# Side-chain replacements in a nanobody against an IS30-like helix-turn-helix protein

The target was a transposase IS30-like helix-turn-helix domain-containing protein from Bacillota. Its site was a largely helical surface combining nonpolar side chains with several basic ones.

Target sequence: MRRYKYITFQDRRTLAAAYERGERAADIAERLGVTVATVYRELKRGESTDGSGNVILDRNQRPAYSPVIAQQTVQASFKRRGRTTAESNAGA

Starting nanobody, numbered sequentially rather than by an antibody scheme: QVQLQESGGGLVQAGGSLRLSCVASGRTSSIAASVWFRQAPGKERKFVAAIMGGSTEYAESVKGRFTISRDNAKNTVHLQMNSLKPEDTAVYYCHSVLYNSDDDYWGKGTQVTVSS

The two are predicted to dock like this:
């Protein structure tokens, strides 16, 4: 039975280490108790690009994953959704 | 919104081949990855194959027999299924993973039936 699990920063570090070792996204999903879709979503959130806009690859020739970038991406999304209420009140 | 339409399923004898297609429309620029799942009656959906950028991944049970590919110009993902076995019988679902949302998009599914 699959179980929804909130991704913590420690989960992102676990994902990053396994991914860097070359583990498959499906195996990482099983290890973390999340869906494969969740892993691919996290991988995309942690992507970065070089100065020419090309996706930075890791030594396994896959898009490199940064748990810090992924955390920042998620936090920026929450700030956008919550910003209308909290920051409007604070800034006014 | 993203809409997905699967096609290419059908009845085929063991050892045969089928090519599934999944056409995406709508806000397709948000798609981070495309994933095929399959579901046999009374069983959970199981991962089959995924493509993200140029990277592909396969379930162990289909590795070497199935190939996923993407045609970005047509927003279409294909699953080439070779050396089909009766245990491959299932409804195959195309699934789009969005990078900016937890919402996922699914097609209606296409039936694949492999007879002995």
């Amino acid at each position: 039975m699959r179980r929804y699990k909130y991704i913590t920063f420690q989960d992102r570090r676990t994902l990053a280490a396994a991914y860097e070792r070359g583990e498959r996204a499906a195996d990482i999903a099983e290890r973390l108790g999340v869906t494969v879709a969740t892993v691919y979503r996290e991988l995309k959130r942690g992507e970065s690009t070089d100065g020419s806009g090309n996706v930075i690859l890791d030594r396994n020739q896959r898009p490199a994953y940064s748990p810090v970038i992924a955390q920042q991406t998620v936090q920026a999304s929450f700030k956008r959704r919550g910003r209308t209420t909290a920051e409007s009140n604070a800034g006014a | 919104q993203v809409q997905l339409q699967e096609s290419g399923g059908g009845l085929v004898q063991a050892g045969g081949s089928l090519r599934l297609s999944c056409v995406a429309s709508g806000r397709t620029s948000s798609i981070a990855a495309s994933v095929w799942f399959r579901q046999a009656p009374g069983k959970e959906r199981k991962f089959v194959a995924a493509i993200m950028g140029g990277s592909t991944e396969y379930a162990e049970s289909v590795k070497g027999r199935f190939t996923i590919s993407r045609d970005n110009a047509k927003n279409t993902v294909h699953l080439q299924m070779n050396s089909l076995k009766p245990e491959d019988t299932a409804v195959y679902y195309c699934h789009s993973v969005l990078y900016n949302s937890d919402d996922d998009y699914w097609g209606k599914g296409t039936q694949v039936t492999v007879s002995s």

At the start, binder A33, A50 and M52 lay against target Y40, while binder D102 and D104 formed salt bridges with target R45 and R41, respectively. All structures and binding effects described here, however plausible, were computed rather than measured. Each round modified the best design so far, called the incumbent.

## Round 1: A32Q + D104T

Binder A32 in CDR1 touched target K44, and binder D104 in CDR3 paired with target R41. Predicted binding was greatly diminished by A32Q + D104T. The variant could not be placed reliably. Losing the salt bridge may have contributed, but the two effects were not separated.

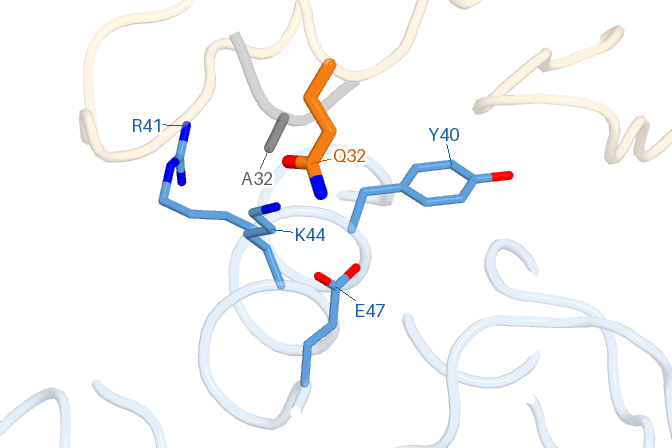
A32Q is shown with the old side chain in gray, the new one in orange, and target Y40, R41, K44 and E47 in blue. Dashes in these pictures mark polar contacts in a single prediction; some don't hold up in repeat predictions, and the text doesn't count them.

## Round 2: S101P

Binder S101 in CDR3 made a backbone hydrogen bond to target R41. The S101P variant was predicted to far outperform the incumbent and replaced it. Proline had no lasting target contact, but binder V35 met target Y40, binder E57 paired with target R62, and binder F37 took over from F47 against target V36. Proline restricts the backbone, so it may have shaped the loop in a way that seated the rest of the binder better.

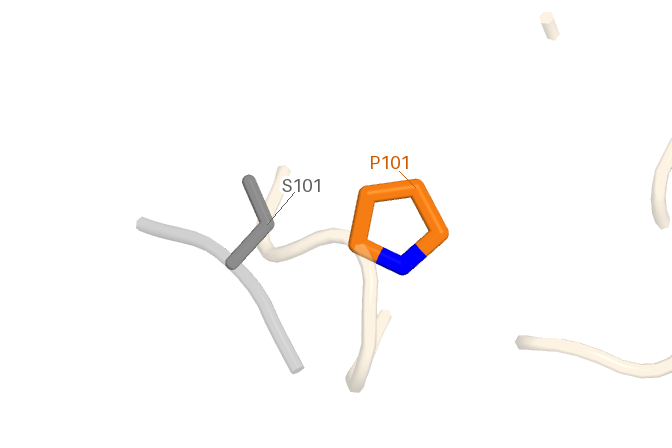
S101P is shown with no target residue near enough to draw.

## Round 3: Y99R

Binder Y99 in CDR3 rested against target K44 and R45. For predicted binding, Y99R was very harmful. Arginine retained only the K44 contact, and binder D102 lost its salt bridge to target R41, although binder M52 reached target P63. In this setting, the added positive charge apparently had basic neighbors and no acidic partner.

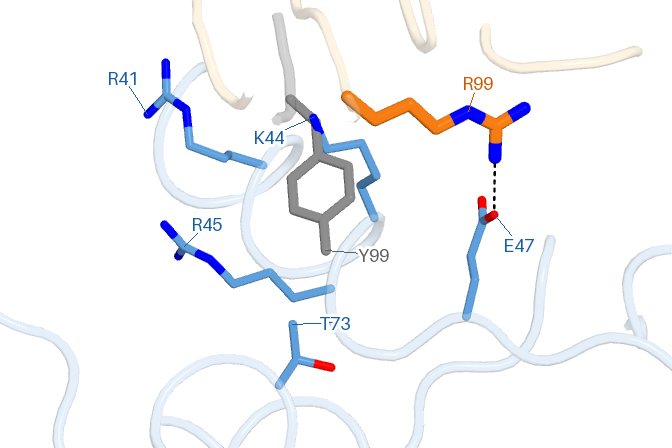
Y99R is shown with target R41, K44, R45, E47 and T73.

## Round 4: V97T + L98F

In CDR3, binder V97 contacted target A37 and R41, and the backbone of binder L98 hydrogen-bonded to that arginine. V97T + L98F was predicted to be highly detrimental. No dependable arrangement of the complex emerged, leaving it unclear whether the added polarity or the bulky ring was responsible.

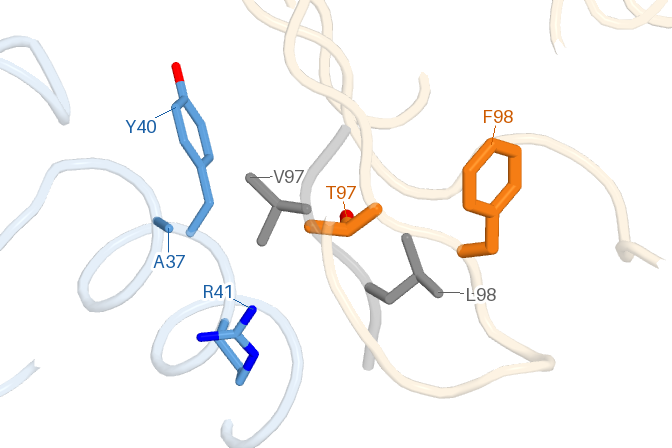
V97T + L98F is overlaid on the earlier pose beside target A37, Y40 and R41.

## Round 5: A32S + L98F + Y99F

Binder A32 touched target K44, the binder L98 backbone bonded to target R41, and binder Y99 lay against target K44 and R45. Calculations indicated that A32S + L98F + Y99F strongly disfavored complex formation. Of those contacts, only the one with R45 disappeared, but binder M52 also left target K44 and binder D102 left target R41. The shared L98F was a suspect in both this round and the previous one, though it was never tested alone.

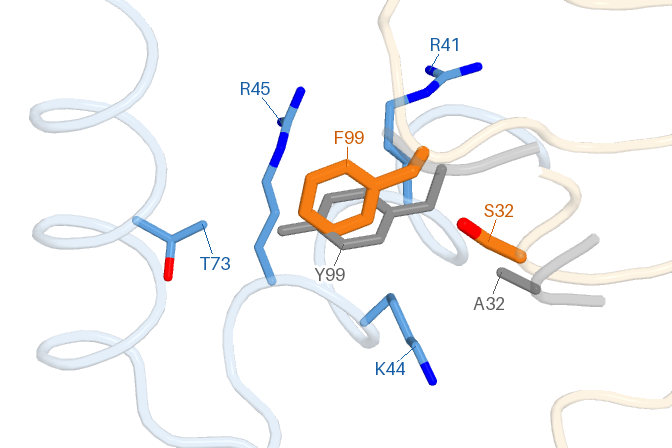
Y99F and A32S are shown with target R41, K44, R45 and T73.

## Round 6: D102R + D103F

In CDR3, binder D102 formed salt bridges with target R41 and R45, and the binder D103 backbone bonded to the same R41. Modelled binding was sharply diminished by D102R + D103F. The binder's position became uncertain, plausibly because a positive charge had replaced an acid facing arginines, although the phenylalanine may also have mattered.

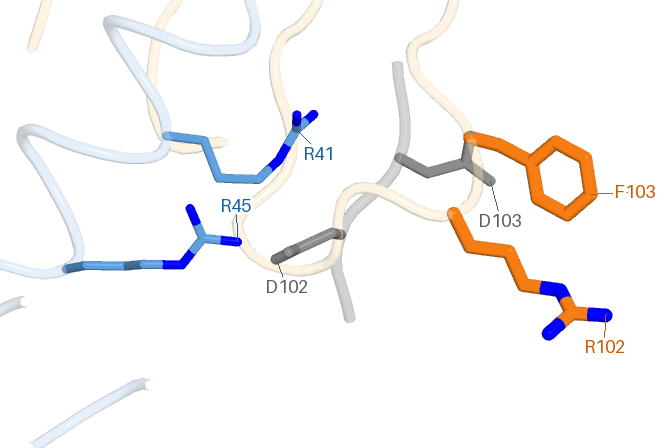
D102R + D103F is overlaid on the earlier pose beside target R41 and R45.

## Round 7: S55M + H95F + Y99R

Binder S55 in CDR2 contacted target R62, binder H95 in CDR3 grazed target A37, and binder Y99 lay against target K44 and R45. The S55M + H95F + Y99R variant was predicted to outperform the incumbent, and all three replacements were carried forward.

Binder M55 spanned target Y40 and R62, binder F95 settled against target A37, and binder R99 kept the target K44 contact while pairing with target E47. The binder's framework residues F37 and F47 gained target A37 and V36, respectively, although some CDR3 contacts were lost. Since Y99R alone had fared badly, the fuller nonpolar packing may have positioned the arginine to reach an acidic partner.

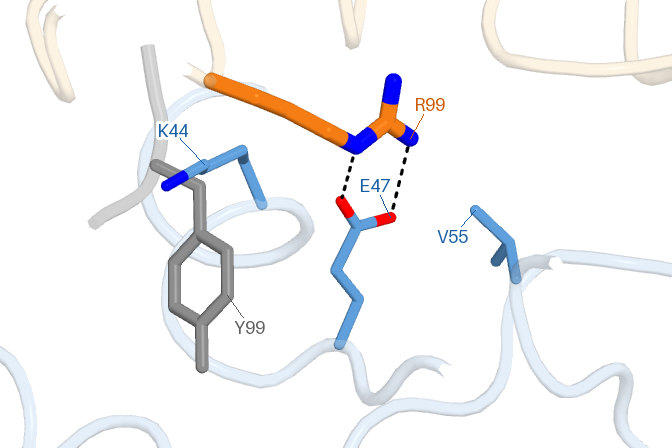
Y99R is shown with target K44, E47 and V55, with the old binder overlaid on the new pose.

## Round 8: M55D + E57W

Binder M55 lay against target Y40 and R62. Nearby in CDR2, binder E57 touched target R24, hydrogen-bonded to target Y40 and the A25 backbone, and paired with target R62. For computed binding, M55D + E57W was severely harmful. No reliable complex was obtained, consistent with removing both a nonpolar contact and a well-connected carboxylate.

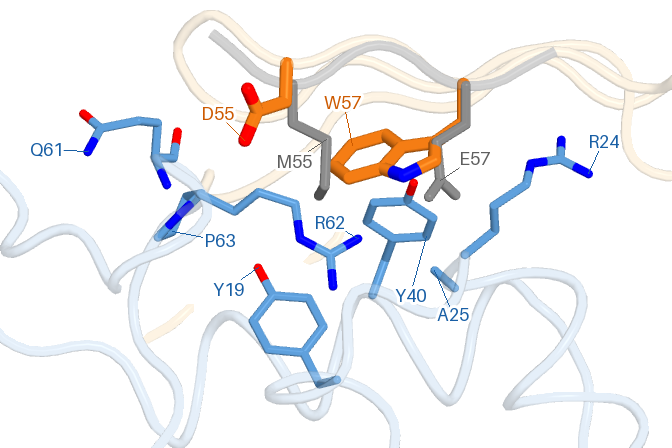
M55D + E57W is overlaid on the earlier pose near target R24, A25, Y40 and R62.

## Round 9: D102E

In this incumbent, binder D102 formed a salt bridge with target K44. D102E was predicted to be strongly detrimental. The glutamate paired with target R45 instead, and binder D104 lost its packing against target R41. Charge was conserved, so the extra methylene probably put the carboxylate where it suited the loop less well.

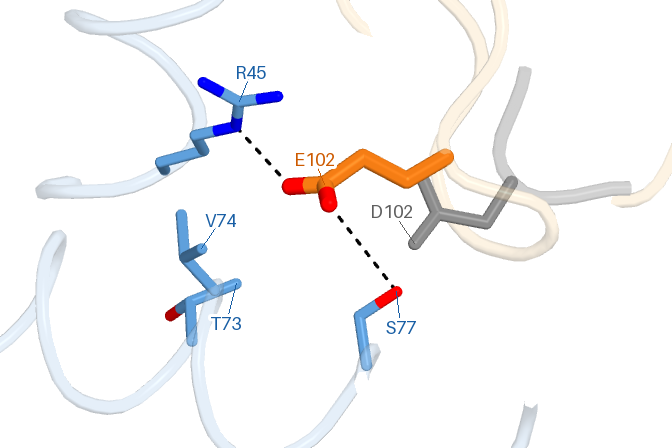
D102E is shown with target R45, T73, V74 and S77, with the old binder overlaid on the new pose.

## Round 10: V97T + L98I

Binder V97 now rested on target K44, which binder L98 only brushed. Calculations indicated that V97T + L98I favored complex formation, and this variant became the incumbent.

Binder T97 touched target R41 and K44 and hydrogen-bonded to the lysine, as did the binder I98 backbone. Binder D102 added a salt bridge to target R45 and contact with target T73. Threonine offers a hydroxyl in a valine-like shape, which may have suited the lysine. The contrast with round 4 could reflect either the different residue at binder position 98 or the intervening replacements.

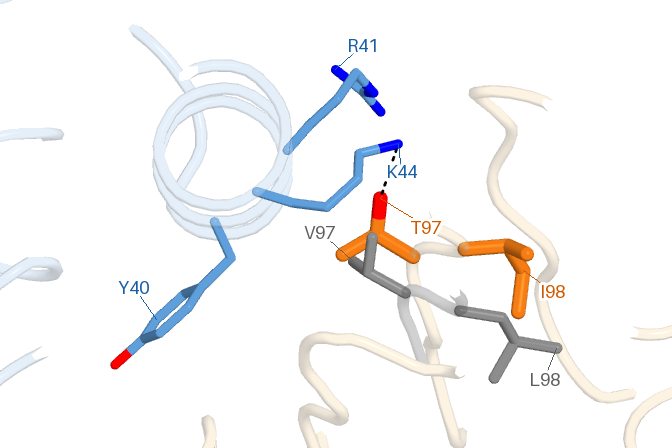
V97T + L98I is shown with target Y40, R41 and K44.

## Round 11: M52Y + E57F + F95K

Binder M52 in CDR2 nestled among target Y40, L43, K44, E47 and P63. Binder E57 bonded to target A25, Y40 and R62, and binder F95 covered target A37. Predicted binding was greatly diminished by M52Y + E57F + F95K, and the complex had no well-defined geometry. Crowding, lost polar bonds and a charge on a nonpolar patch were all possible causes.

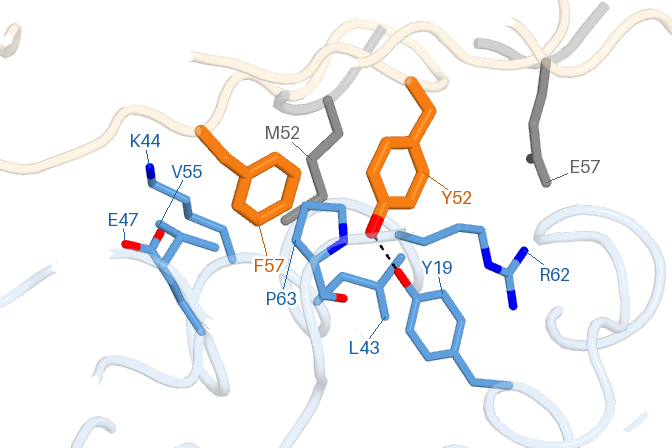
M52Y and E57F are shown near target L43, K44, E47, R62 and P63.

## Round 12: A32T + M52L + D103Q

Binder A32 and, marginally, D103 touched target K44, while binder M52 occupied the patch around target Y40 and L43. The A32T + M52L + D103Q variant was predicted to fall far short of the incumbent. It could not be positioned with confidence. Branched side chains may have fitted poorly where small alanine and flexible methionine had been, but an acid was also removed.

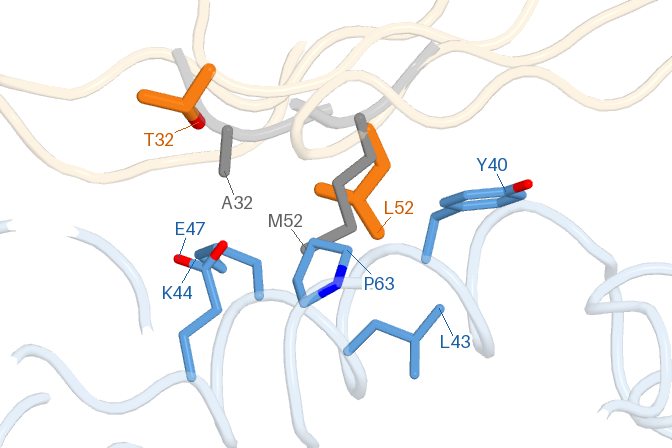
M52L and A32T are overlaid on the earlier pose near target Y40, L43, K44, E47 and P63.

## Round 13: M55S + R99Y

Binder M55 contacted target Y40 and R62, and binder R99 touched target K44 and paired with target E47. For modelled binding, restoring the starting residues through M55S + R99Y was very harmful. Serine only skimmed target R62 and P63, while tyrosine lay against target R41, K44 and R45. The binder shifted and lost framework contacts with target A26, V36 and A37, suggesting that one or both outgoing residues had helped set its orientation.

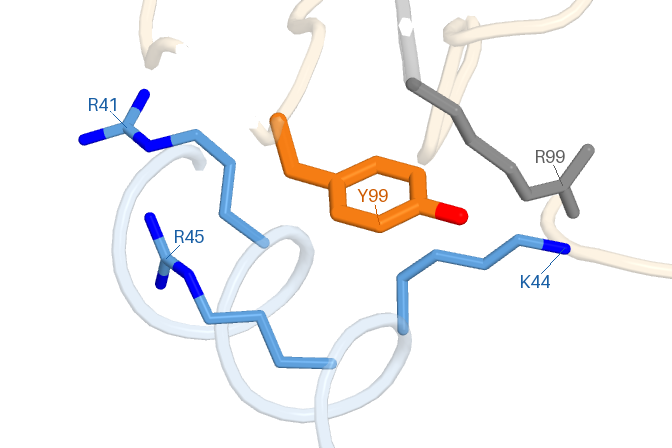
R99Y is shown with target R41, K44 and R45, with the old binder overlaid on the new pose.

## Round 14: E57I

Binder E57 hydrogen-bonded to target A25 and Y40 and formed a salt bridge with target R62. E57I was predicted to be highly detrimental, and no trustworthy placement was found. Isoleucine's side chain can make none of those bonds, so this lone replacement gave the clearest evidence that the glutamate's polar network mattered.

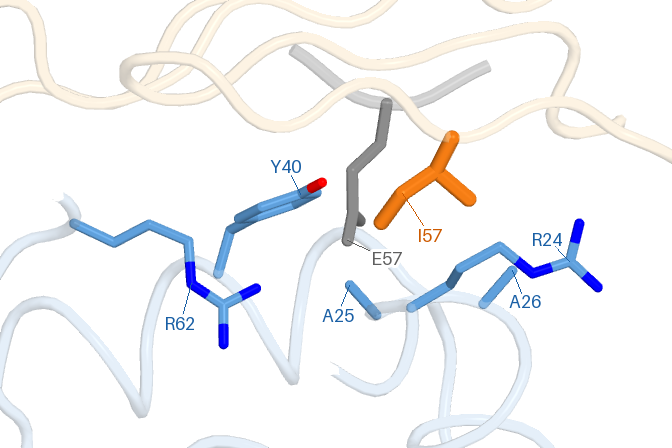
E57I is shown with target R24, A25, A26, Y40 and R62.

## Round 15: V35P + E57M

Binder V35 in CDR1 touched target Y40, while binder E57 bonded to target A25, Y40 and R62. Calculations indicated that V35P + E57M strongly disfavored complex formation. The interface was left unresolved. Loss of the carboxylate was again a likely cause, and proline may also have disturbed the local backbone.

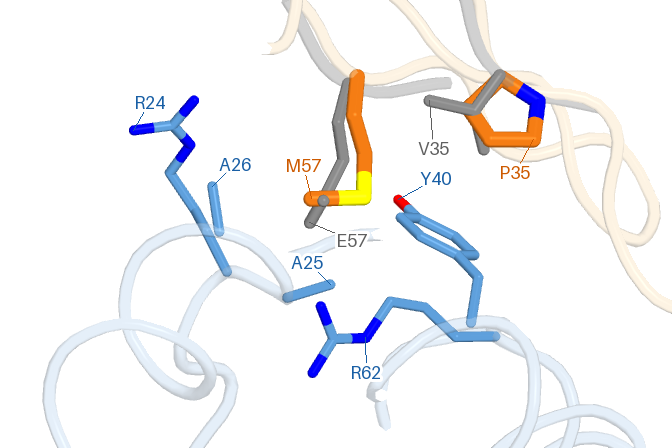
V35P + E57M is overlaid on the earlier pose near target R24, A25, A26, Y40 and R62.

## Round 16: I98L + D102E + D103E

Target K44 bonded to the binder I98 backbone and lightly touched binder D103. Binder D102 paired with target K44 and R45 and contacted target T73 and S77. Computed binding was greatly diminished by I98L + D102E + D103E, with no reliable structure to explain why. Because all charges were preserved, the result suggested a sensitivity to side-chain length or shape, as in round 9.

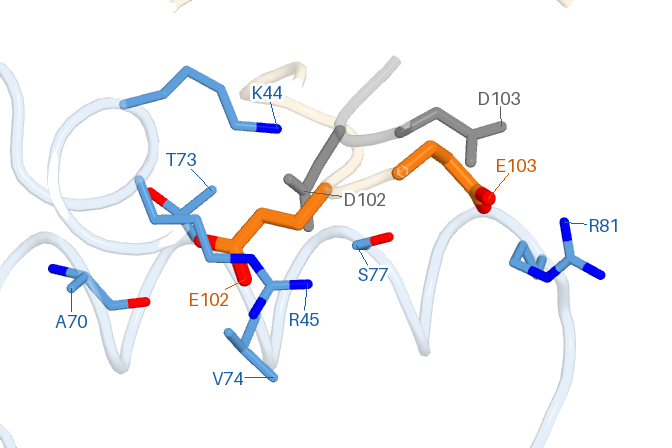
D102E and D103E are overlaid on the earlier pose near target K44, R45, T73 and S77.

## Round 17: V35S + F95S + R99Y

Binder V35 and F95 lay against target Y40 and A37, respectively, and binder R99 paired with target E47. The V35S + F95S + R99Y variant was predicted to underperform the incumbent by a wide margin. Neither serine held a target contact, and tyrosine again met target R41, K44 and R45. The binder moved and shed the same framework contacts as in round 13, probably reflecting reduced nonpolar packing, the missing salt bridge or both.

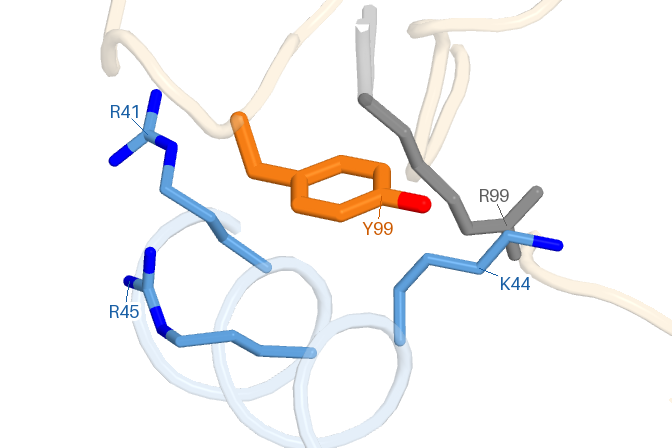
R99Y is drawn beside target R41, K44 and R45, with the old binder overlaid on the new pose.

## Round 18: A32D

Binder A32 sat against target K44. For predicted binding, A32D was severely harmful. Aspartate still touched the lysine but lay close to the like charge of target E47. Binder F95 gained target R41, whereas binder M52 lost target K44 and E47 and binder M55 lost target Y40. Repulsion between the acids may have loosened the neighboring CDR2 packing.

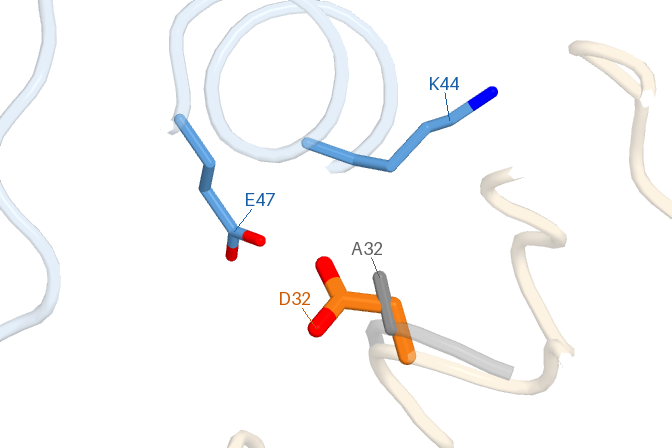
A32D is shown with target K44 and E47.

## The resulting design and the target's preferences

The best design was the round 10 variant, carrying S55M + H95F + V97T + L98I + Y99R + S101P. It was predicted to bind far better than the starting nanobody, and its interface was modelled with confidence.

Final sequence: QVQLQESGGGLVQAGGSLRLSCVASGRTSSIAASVWFRQAPGKERKFVAAIMGGMTEYAESVKGRFTISRDNAKNTVHLQMNSLKPEDTAVYYCFSTIRNPDDDYWGKGTQVTVSS

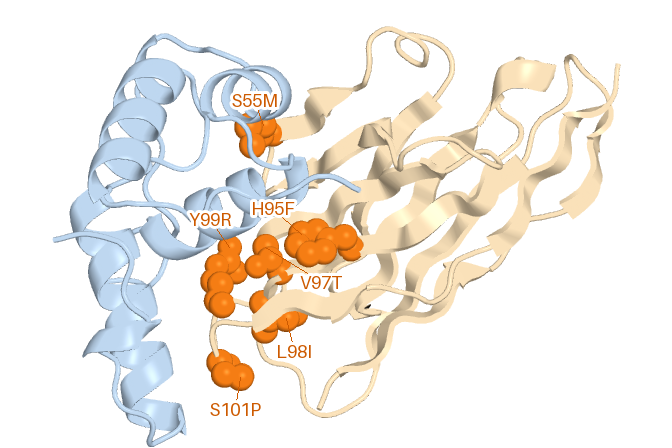
The final complex is shown with the target in pale blue, the binder in pale orange, and side chains that differ from the start as orange spheres.

The predictions favored nonpolar packing around target Y40, supplied by binder A33, V35, A50, M52 and M55. They also favored aromatic cover over the target's A26, V36 and A37 patch, supplied by binder F37, F47, F95 and W106. Support for these residues came from contacts or combined replacements, so their individual contributions remained uncertain.

Around that core, the predictions favored precisely placed charges: binder E57 facing target R62, binder D102 facing target K44 and R45, and binder D104 facing target R41. Binder R99 suited target E47 only in designs that also carried M55 and F95. Within the binder's CDR3, P101 was favored by itself despite lacking a steady contact, and T97 and I98 were favored as a pair beside target K44.

On the binder, the predictions argued against replacing E57 with a hydrophobic residue, lengthening D102 or making A32 acidic. Every variant that enlarged A32, placed phenylalanine at position 98 or reversed the charge at position 102 also fared poorly. Although the site was rich in basic residues, acids were favored only where their reach and their neighbors suited them.